Side-chain changes in a nanobody directed at an SHSP domain-containing protein

The target is an SHSP domain-containing protein from Actinomycetota.

Target sequence: MMADGFNPQEMIDRFRERAEAVKKRNLPAVGGEERRLFIEQAERDFMDFSIISDASATLENGILTLSIDLRPPDSQSGEQG

Starting nanobody, numbered sequentially along the chain: QVQLQESGGGLVQAGGSLRLSCAASGHTRYLGITGWFRQAPGKEREFVGAINLDDGSTSYADSVKDRFTISRDNAKNTVYLEMNNLKPEDTAVYYCAAAYILGWDVTGDDLYVYWGQGTQVTVSS

This is the structural model for those sequences.
Amino acid sequence: MMADGFNPQEMIDRFRERAEAVKKRNLPAVGGEERRLFIEQAERDFMDFSIISDASATLENGILTLSIDLRPPDSQSGEQG
Amino acid sequence: QVQLQESGGGLVQAGGSLRLSCAASGHTRYLGITGWFRQAPGKEREFVGAINLDDGSTSYADSVKDRFTISRDNAKNTVYLEMNNLKPEDTAVYYCAAAYILGWDVTGDDLYVYWGQGTQVTVSS
């Protein structure tokens, strides 16, 4: 009720779109510090957007819960996280 | 967030072979690329090769092409650098490095976020 009009999956999908868009950014025609800062920001953005984009979301009684499993994948037995 | 550890360095005679390992731990899920760099005494760190972690494709510096091979074992989160026909000029500290993004110039060390501590490779003549 309090969160009506807010769809958690739509938000998560937008983070996936943002992550993909980071990959398509052009490096600016600058060098040195400006180039380095642009690259650092792109890497941070990609990681943050990707992590959120993999969230499982629940919305119950106006409380949004995002769960993101950051454990290393276990491929020894073919199990998936 | 991601820790990288190289291993497998050592002393080898010219013409010999050596395989380096780069073990990744932590949150490795979103890594897009692993690269190898090396730094000889008194020289700038230089690109050796890289592997795209999405499709497994590889690229190499001209100086090592046809002698070095990069491969991976996804089960162990490990990337390998197999070095064959080693020459004294291959003597260097070898670093593995990783980043989340690929699609820019993979040879630039400023594009890699995570770095190992390095492993020494010495090729005697």

All structures and binding outcomes described here are computational estimates, and none has been measured.

1. W104F/L111F is predicted to leave binding about the same, so the starting nanobody remains the baseline. In CDR3, Trp104 lies against target Leu27, Phe38 and Ile39, whereas the smaller phenylalanine keeps only Leu27. Binder Phe111 retains target Ile39 and adds Leu27, and binder Ile101 reaches target Lys23, gains that may offset the loss.

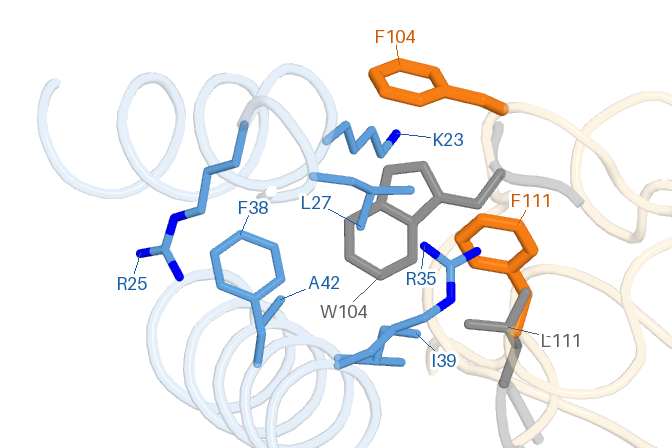
W104F/L111F, with old side chains in gray, new ones in orange, and target residues including Leu27, Phe38 and Ile39 in blue. Throughout, dashed lines are the polar contacts of just the one model drawn; the text follows the consensus of the predictions, so the two can differ.

2. Y30R/A99Q is modelled as a probable wash. In CDR1, Tyr30 rests on target Ser50, Ile51 and Asp54 and hydrogen-bonds to that aspartate. Arginine forms a salt bridge there, bonds to target Ser53 and meets Phe46, but leaves Ile51 and approaches the like-charged Arg16, so the effects plausibly cancel. CDR3 position 99 only grazes target Glu43 either way, while binder Ile101 loses its backbone bond to Glu43.

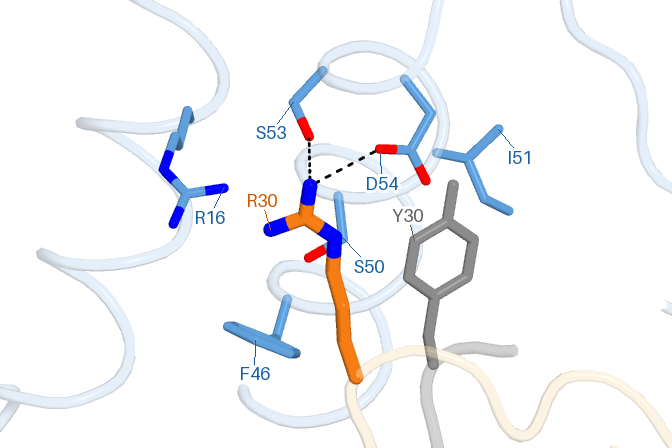
Y30R among target Arg16, Phe46, Ser50, Ser53 and Asp54.

3. If G26R/Y100E is introduced, the target is expected to find the nanobody a looser partner. Gly26 in CDR1 has no lasting contact, but Tyr100 in CDR3 covers target Glu43, Phe46 and Met47. The design cannot be placed reliably, so repulsion between the new glutamate and target Glu43 remains an inference.

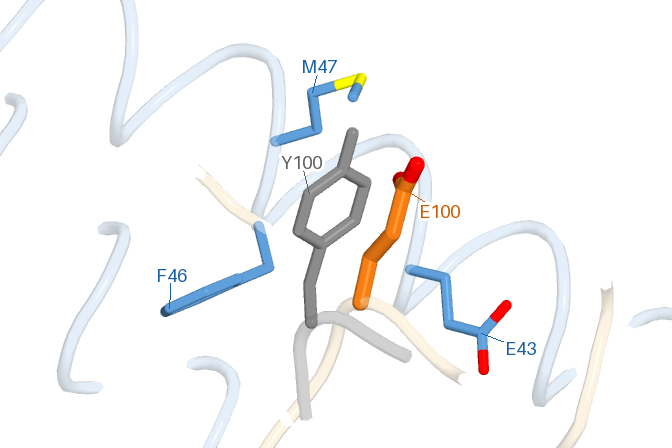
Y100E beside target Glu43, Phe46 and Met47.

4. The G26L/D110F/V113A design underperforms the baseline in predicted binding. In CDR3, it removes the charge with which Asp110 pairs with target Arg35 and shortens Val113, which leans on target Glu43. Either loss could matter, but no dependable binding geometry emerges, and the leucine in CDR1 may also contribute.

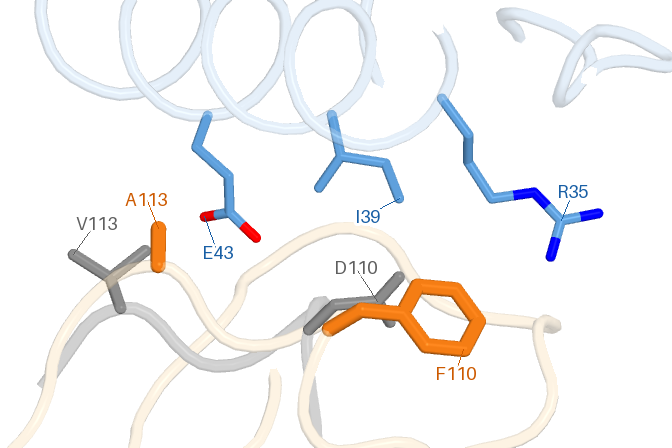
D110F/V113A with target Arg35, Ile39 and Glu43.

5. For G26P/R29E/Y114D, the model expects binding to fall. Binder Gly26 and Tyr114, the latter in CDR3, have no persistent partners, whereas Arg29 in CDR1 forms a salt bridge with target Asp54. Reversing that charge could turn attraction into repulsion, although the design's position on the target is uncertain.

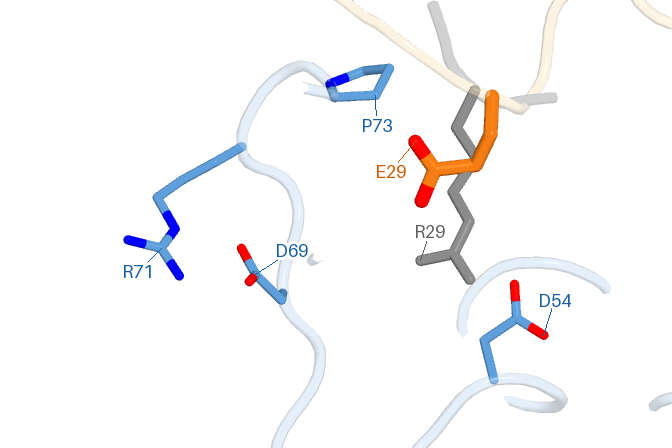
R29E laid onto the earlier design's pose, near target Asp54, Asp69 and Arg71.

6. T28V/R29D/Y30I makes predicted binding weaker. Binder Thr28 has no stable contact to lose, but its CDR1 neighbors both engage target Asp54. Aspartate cannot supply the arginine's salt bridge, nor isoleucine the tyrosine's hydrogen bond. These are plausible causes, with no trustworthy structure to confirm them.

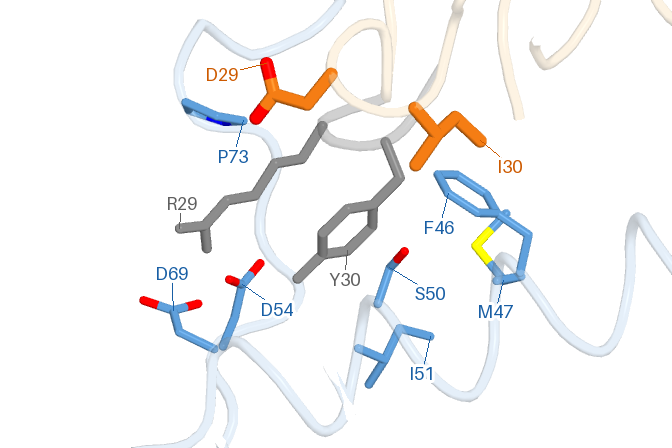
R29D/Y30I with target Ser50, Ile51, Asp54 and Asp69.

7. H27R/Y114E is computed to be a probable impairment. His27 in CDR1 only brushes target Ile51 and Leu70, and binder Tyr114 holds no steady contact. The design finds no clear placement, and such marginal contacts do not explain the result.

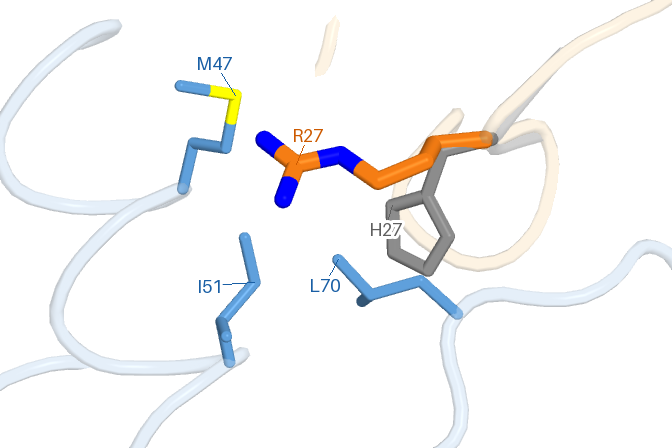
H27R superimposed on the earlier design's pose, with target Met47, Ile51 and Leu70.

8. With I101V/L111V engineered into CDR3, the target is predicted to find a tighter partner. Val101 keeps the isoleucine's packing against target Ala42, Glu43 and Phe46 and its backbone bond to Glu43, and adds Val22. Val111 merely skims target Leu27 and Ile39, where leucine sat against Ile39. Elsewhere, the binder's own Asp54, in CDR2, gains a salt bridge to target Lys23. Smaller side chains may let the loop settle better, though neither change can be credited alone. This design becomes the baseline.

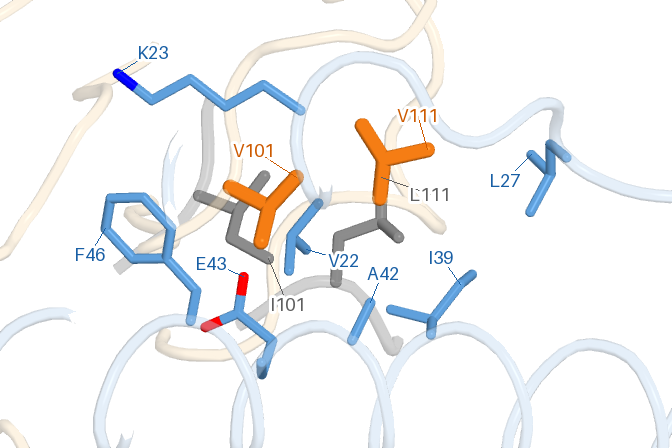
I101V/L111V with target Val22, Ile39, Ala42, Glu43 and Phe46.

9. In modelled binding, Y100Q/W104M/V113K falls short of the new baseline. There, binder Trp104 hydrogen-bonds to the backbone of target Arg25 and spreads over Leu27, Phe38, Ile39 and Ala42. Methionine has neither the broad ring nor its hydrogen-bond donor. The other changes replace residues resting on target Glu43, and with the new arrangement unresolved, the cause cannot be assigned.

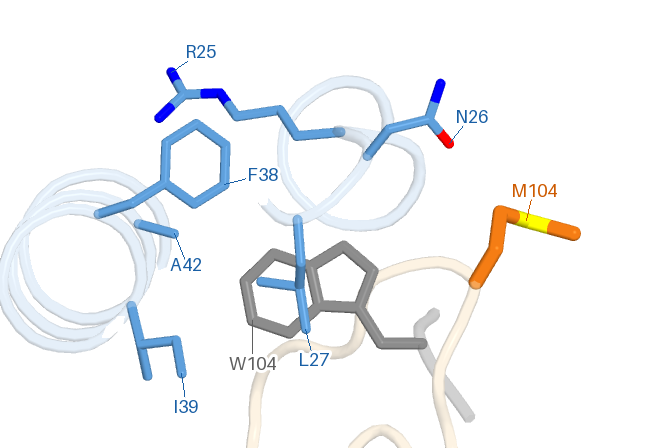
W104M amid target Arg25, Leu27, Phe38, Ile39 and Ala42.

10. For Y100E/V111T, binding is expected to decline. Binder Glu100 preserves the backbone bond to target Glu43 and the contact with Phe46, but loses Met47 and brings a negative charge close to Glu43. Binder Thr111 makes only glancing contact, and Val101 leaves target Ala42. Charge repulsion is a reasonable reading that also fits design 3.

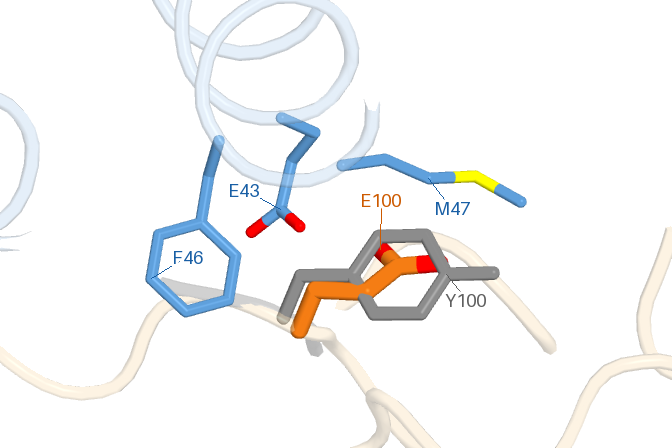
Y100E and target Glu43, Phe46 and Met47.

11. Y30N/Y100G/D110A makes computed binding far weaker. It strips one tyrosine from target Ser50, Ile51 and Asp54, another from Glu43, Phe46 and Met47, and the counter-charge from Arg35. No credible complex results, perhaps because CDR1 and CDR3 lose their footholds together.

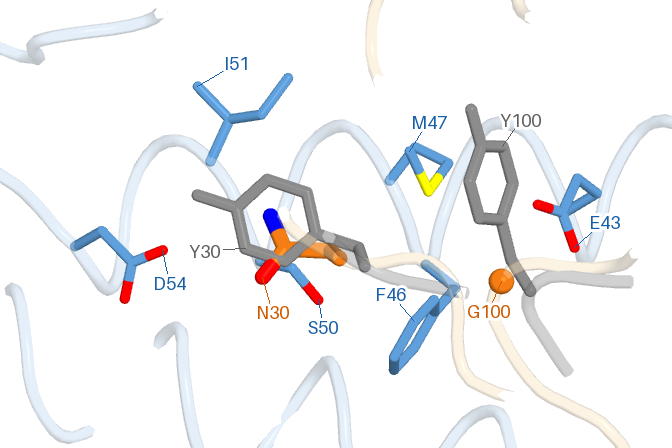
Y30N/Y100G with target Glu43, Phe46, Met47, Ser50, Ile51 and Asp54.

12. R29Y/Y30V/W104F is a probable impairment in the predictions. Binder Arg29, which in this baseline bonds to the backbone of target Asp69, gives way to a tyrosine that covers Met47, Ser50, Ile51 and Asp54 as the nanobody shifts. Tyr29 thus takes over the former site of Tyr30, while Val30 disengages. Binder Phe104 loses target Ala42 and the bond to Arg25. Relocating the tyrosine apparently fails to repay the combined losses.

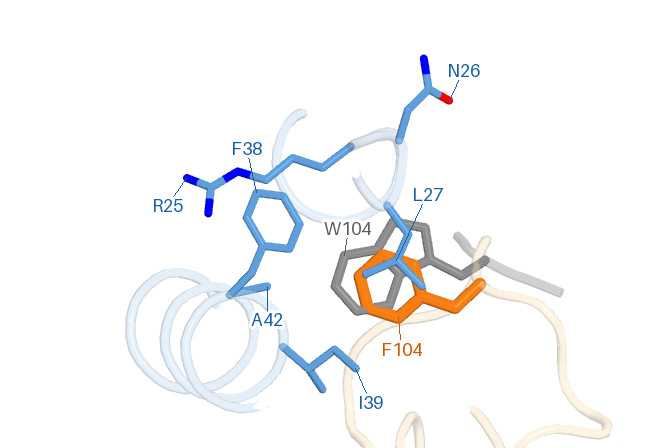
W104F with target Arg25, Leu27, Phe38, Ile39 and Ala42.

13. If Y30S/A99K/W104D is built in, the nanobody is predicted to be a far looser partner. Serine lacks the reach of Tyr30, and aspartate offers a charge to the hydrophobic patch around target Leu27 and Phe38, where shedding its water would be costly. Lysine replaces an alanine that scarcely meets target Glu43. Losing both rings is the likely cause, though the geometry is undetermined.

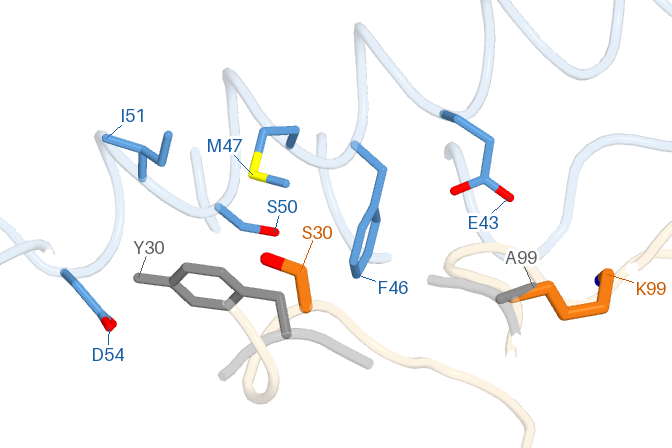
Y30S/A99K near target Glu43, Ser50, Ile51 and Asp54.

14. The A99V/Y114R design trails the baseline in predicted binding. Both original CDR3 residues lightly touch target Glu43, and neither replacement keeps a stable contact. Binder Leu102 gains target Lys23, but Val101 loses its backbone bond to Glu43, suggesting that peripheral changes can disturb the seating of the loop.

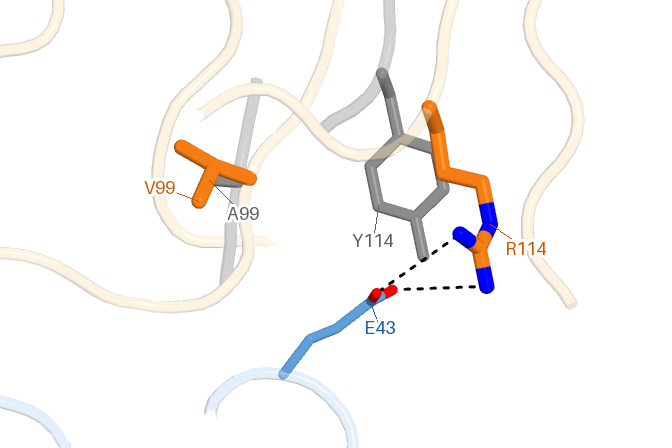
A99V/Y114R with target Glu43.

15. For Y100H/W104F, the model expects binding to hold, and the baseline stands. Binder His100 keeps the tyrosine's contacts and adds a side-chain hydrogen bond to target Glu43. The nanobody shifts, and Phe104 stays on the hydrophobic patch but loses target Phe38 and the bond to Arg25. A gain at one position may balance a loss at the other.

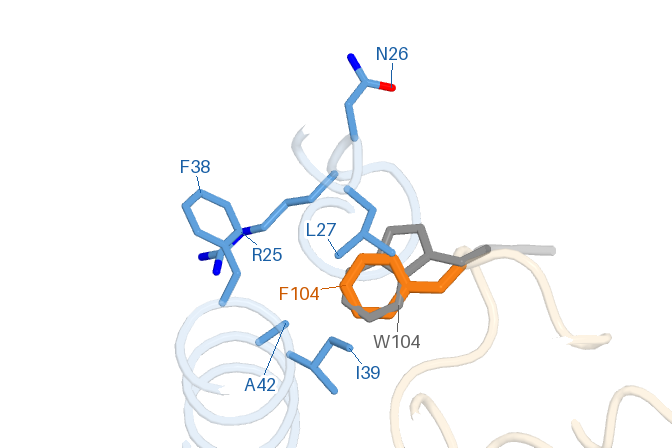
W104F alongside target Arg25, Leu27, Phe38, Ile39 and Ala42.

16. R29K/Y30A/Y100R is predicted to weaken binding. Binder Lys29 forms a salt bridge with target Asp54, and binder Arg100 forms one with target Glu43 while preserving the tyrosine's packing. Ala30, however, gives up target Ser50, Ile51 and Asp54 and just grazes Phe46. The new charge pairs seem unable to substitute for Tyr30.

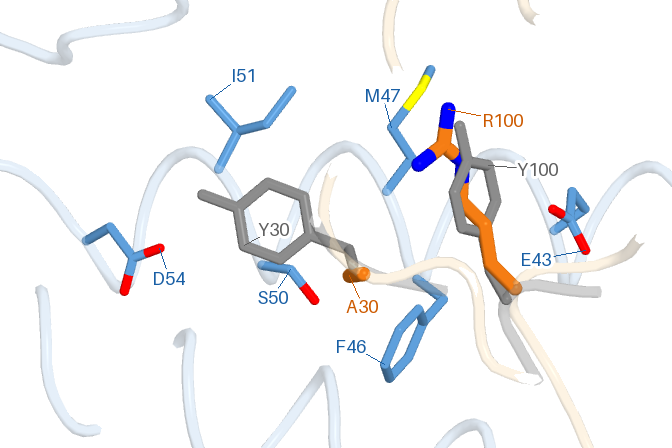
Y30A/Y100R with target Glu43, Phe46, Ser50, Ile51 and Asp54.

17. G103W/V113Q is computed as a probable wash and is not retained. In CDR3, Gly103 hardly reaches target Lys23, whereas Trp103 covers target Arg25, Leu27, Phe38, Ile39 and Ala42. Binder Trp104 in turn surrenders its contacts with Arg25, Leu27 and Phe38, so one ring appears simply to displace the other. Gln113 rests on target Glu43 as valine does.

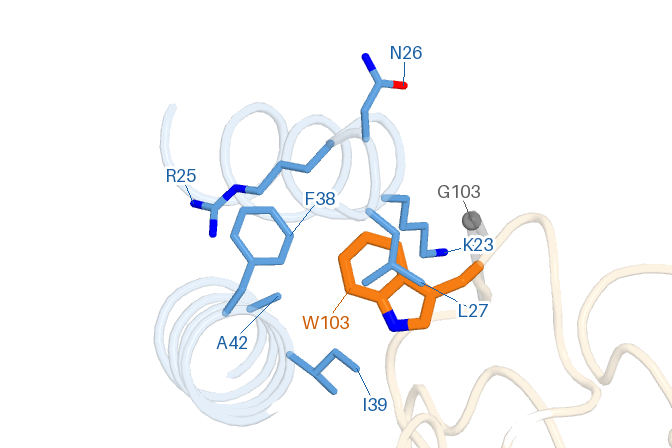
G103W among target Lys23, Arg25, Leu27, Phe38 and Ile39.

18. If D54K/L102D is engineered into the binder, the target is expected to find it a far tighter partner. The CDR2 change gives up the salt bridge to target Lys23, leaving Lys54 without a steady partner. In CDR3, the previously unengaged Leu102 becomes an aspartate that both packs against Lys23 and pairs with its charge. The bridge thus moves next to the main CDR3 contacts, where it is probably better supported, although the changes are not tested separately. Both enter the baseline.

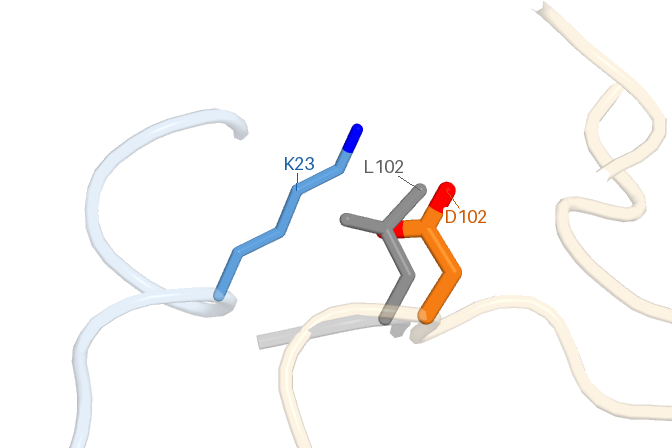
L102D with target Lys23.

19. The G26P/Y100N/G108L design outperforms the baseline in predicted binding. Binder Asn100 keeps the packing on target Glu43, Phe46 and Met47 and the backbone bond, and like histidine adds a side-chain hydrogen bond to Glu43. Replacing unengaged glycines, Pro26 in CDR1 brushes target Pro72, and Leu108 in CDR3 skims target Leu27 and Arg35. Binder His27 gains target Pro72, Tyr30 gains target Met47, and Val101 trades target Ala42 for Val22. The added bond and a stiffer CDR1 may both help, and all three changes are kept.

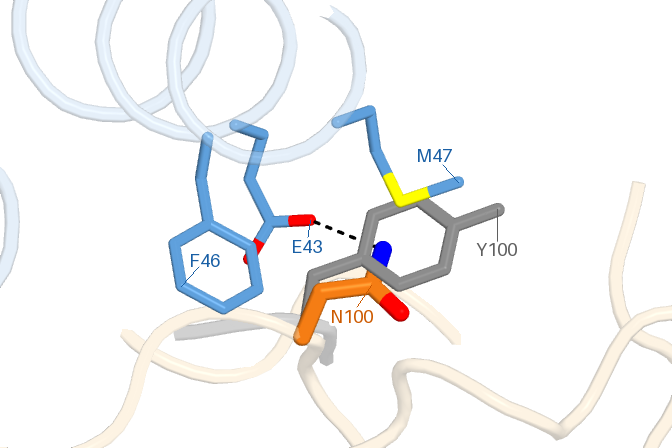
Y100N beside target Glu43, Phe46 and Met47.

The best design overall carries G26P/D54K/Y100N/I101V/L102D/G108L/L111V. It is predicted to bind far better than the starting nanobody, with a confidently modelled interface.

Final sequence: QVQLQESGGGLVQAGGSLRLSCAASPHTRYLGITGWFRQAPGKEREFVGAINLKDGSTSYADSVKDRFTISRDNAKNTVYLEMNNLKPEDTAVYYCAAANVDGWDVTLDDVYVYWGQGTQVTVSS

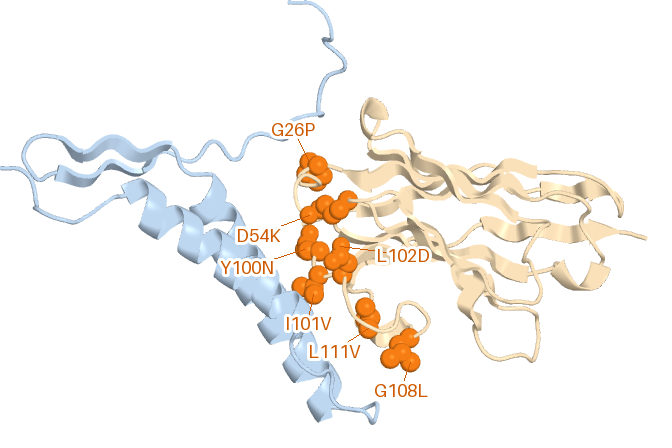
The whole final complex, with the target pale blue, the binder pale orange, and side chains that differ from the start as orange spheres.

The predictions favor a binder whose CDR3 and CDR1 share the helical surface from target Arg35 to Asp54. In CDR3, they favor tryptophan at 104 for the hydrophobic patch of target Leu27, Phe38, Ile39 and Ala42, where it can also bond to the Arg25 backbone. Around target Glu43 and Phe46, they favor a neutral hydrogen-bonding residue such as asparagine at 100 and a compact valine at 101, both with backbone bonds to Glu43, supported by Val113. Aspartates at binder positions 102 and 110 answer target Lys23 and Arg35. In CDR1, His27 meets target Pro72, and position 30 appears to need a long side chain that both packs and bonds to target Asp54, with tyrosine retained and arginine tolerated.

The predictions disfavor acidic residues at binder positions 29 and 100, which face target carboxylates, along with small residues at 30 and a charge at 104. A second tryptophan at 103 brings no evident gain. Because every design combines changes, these preferences for single positions remain inferences.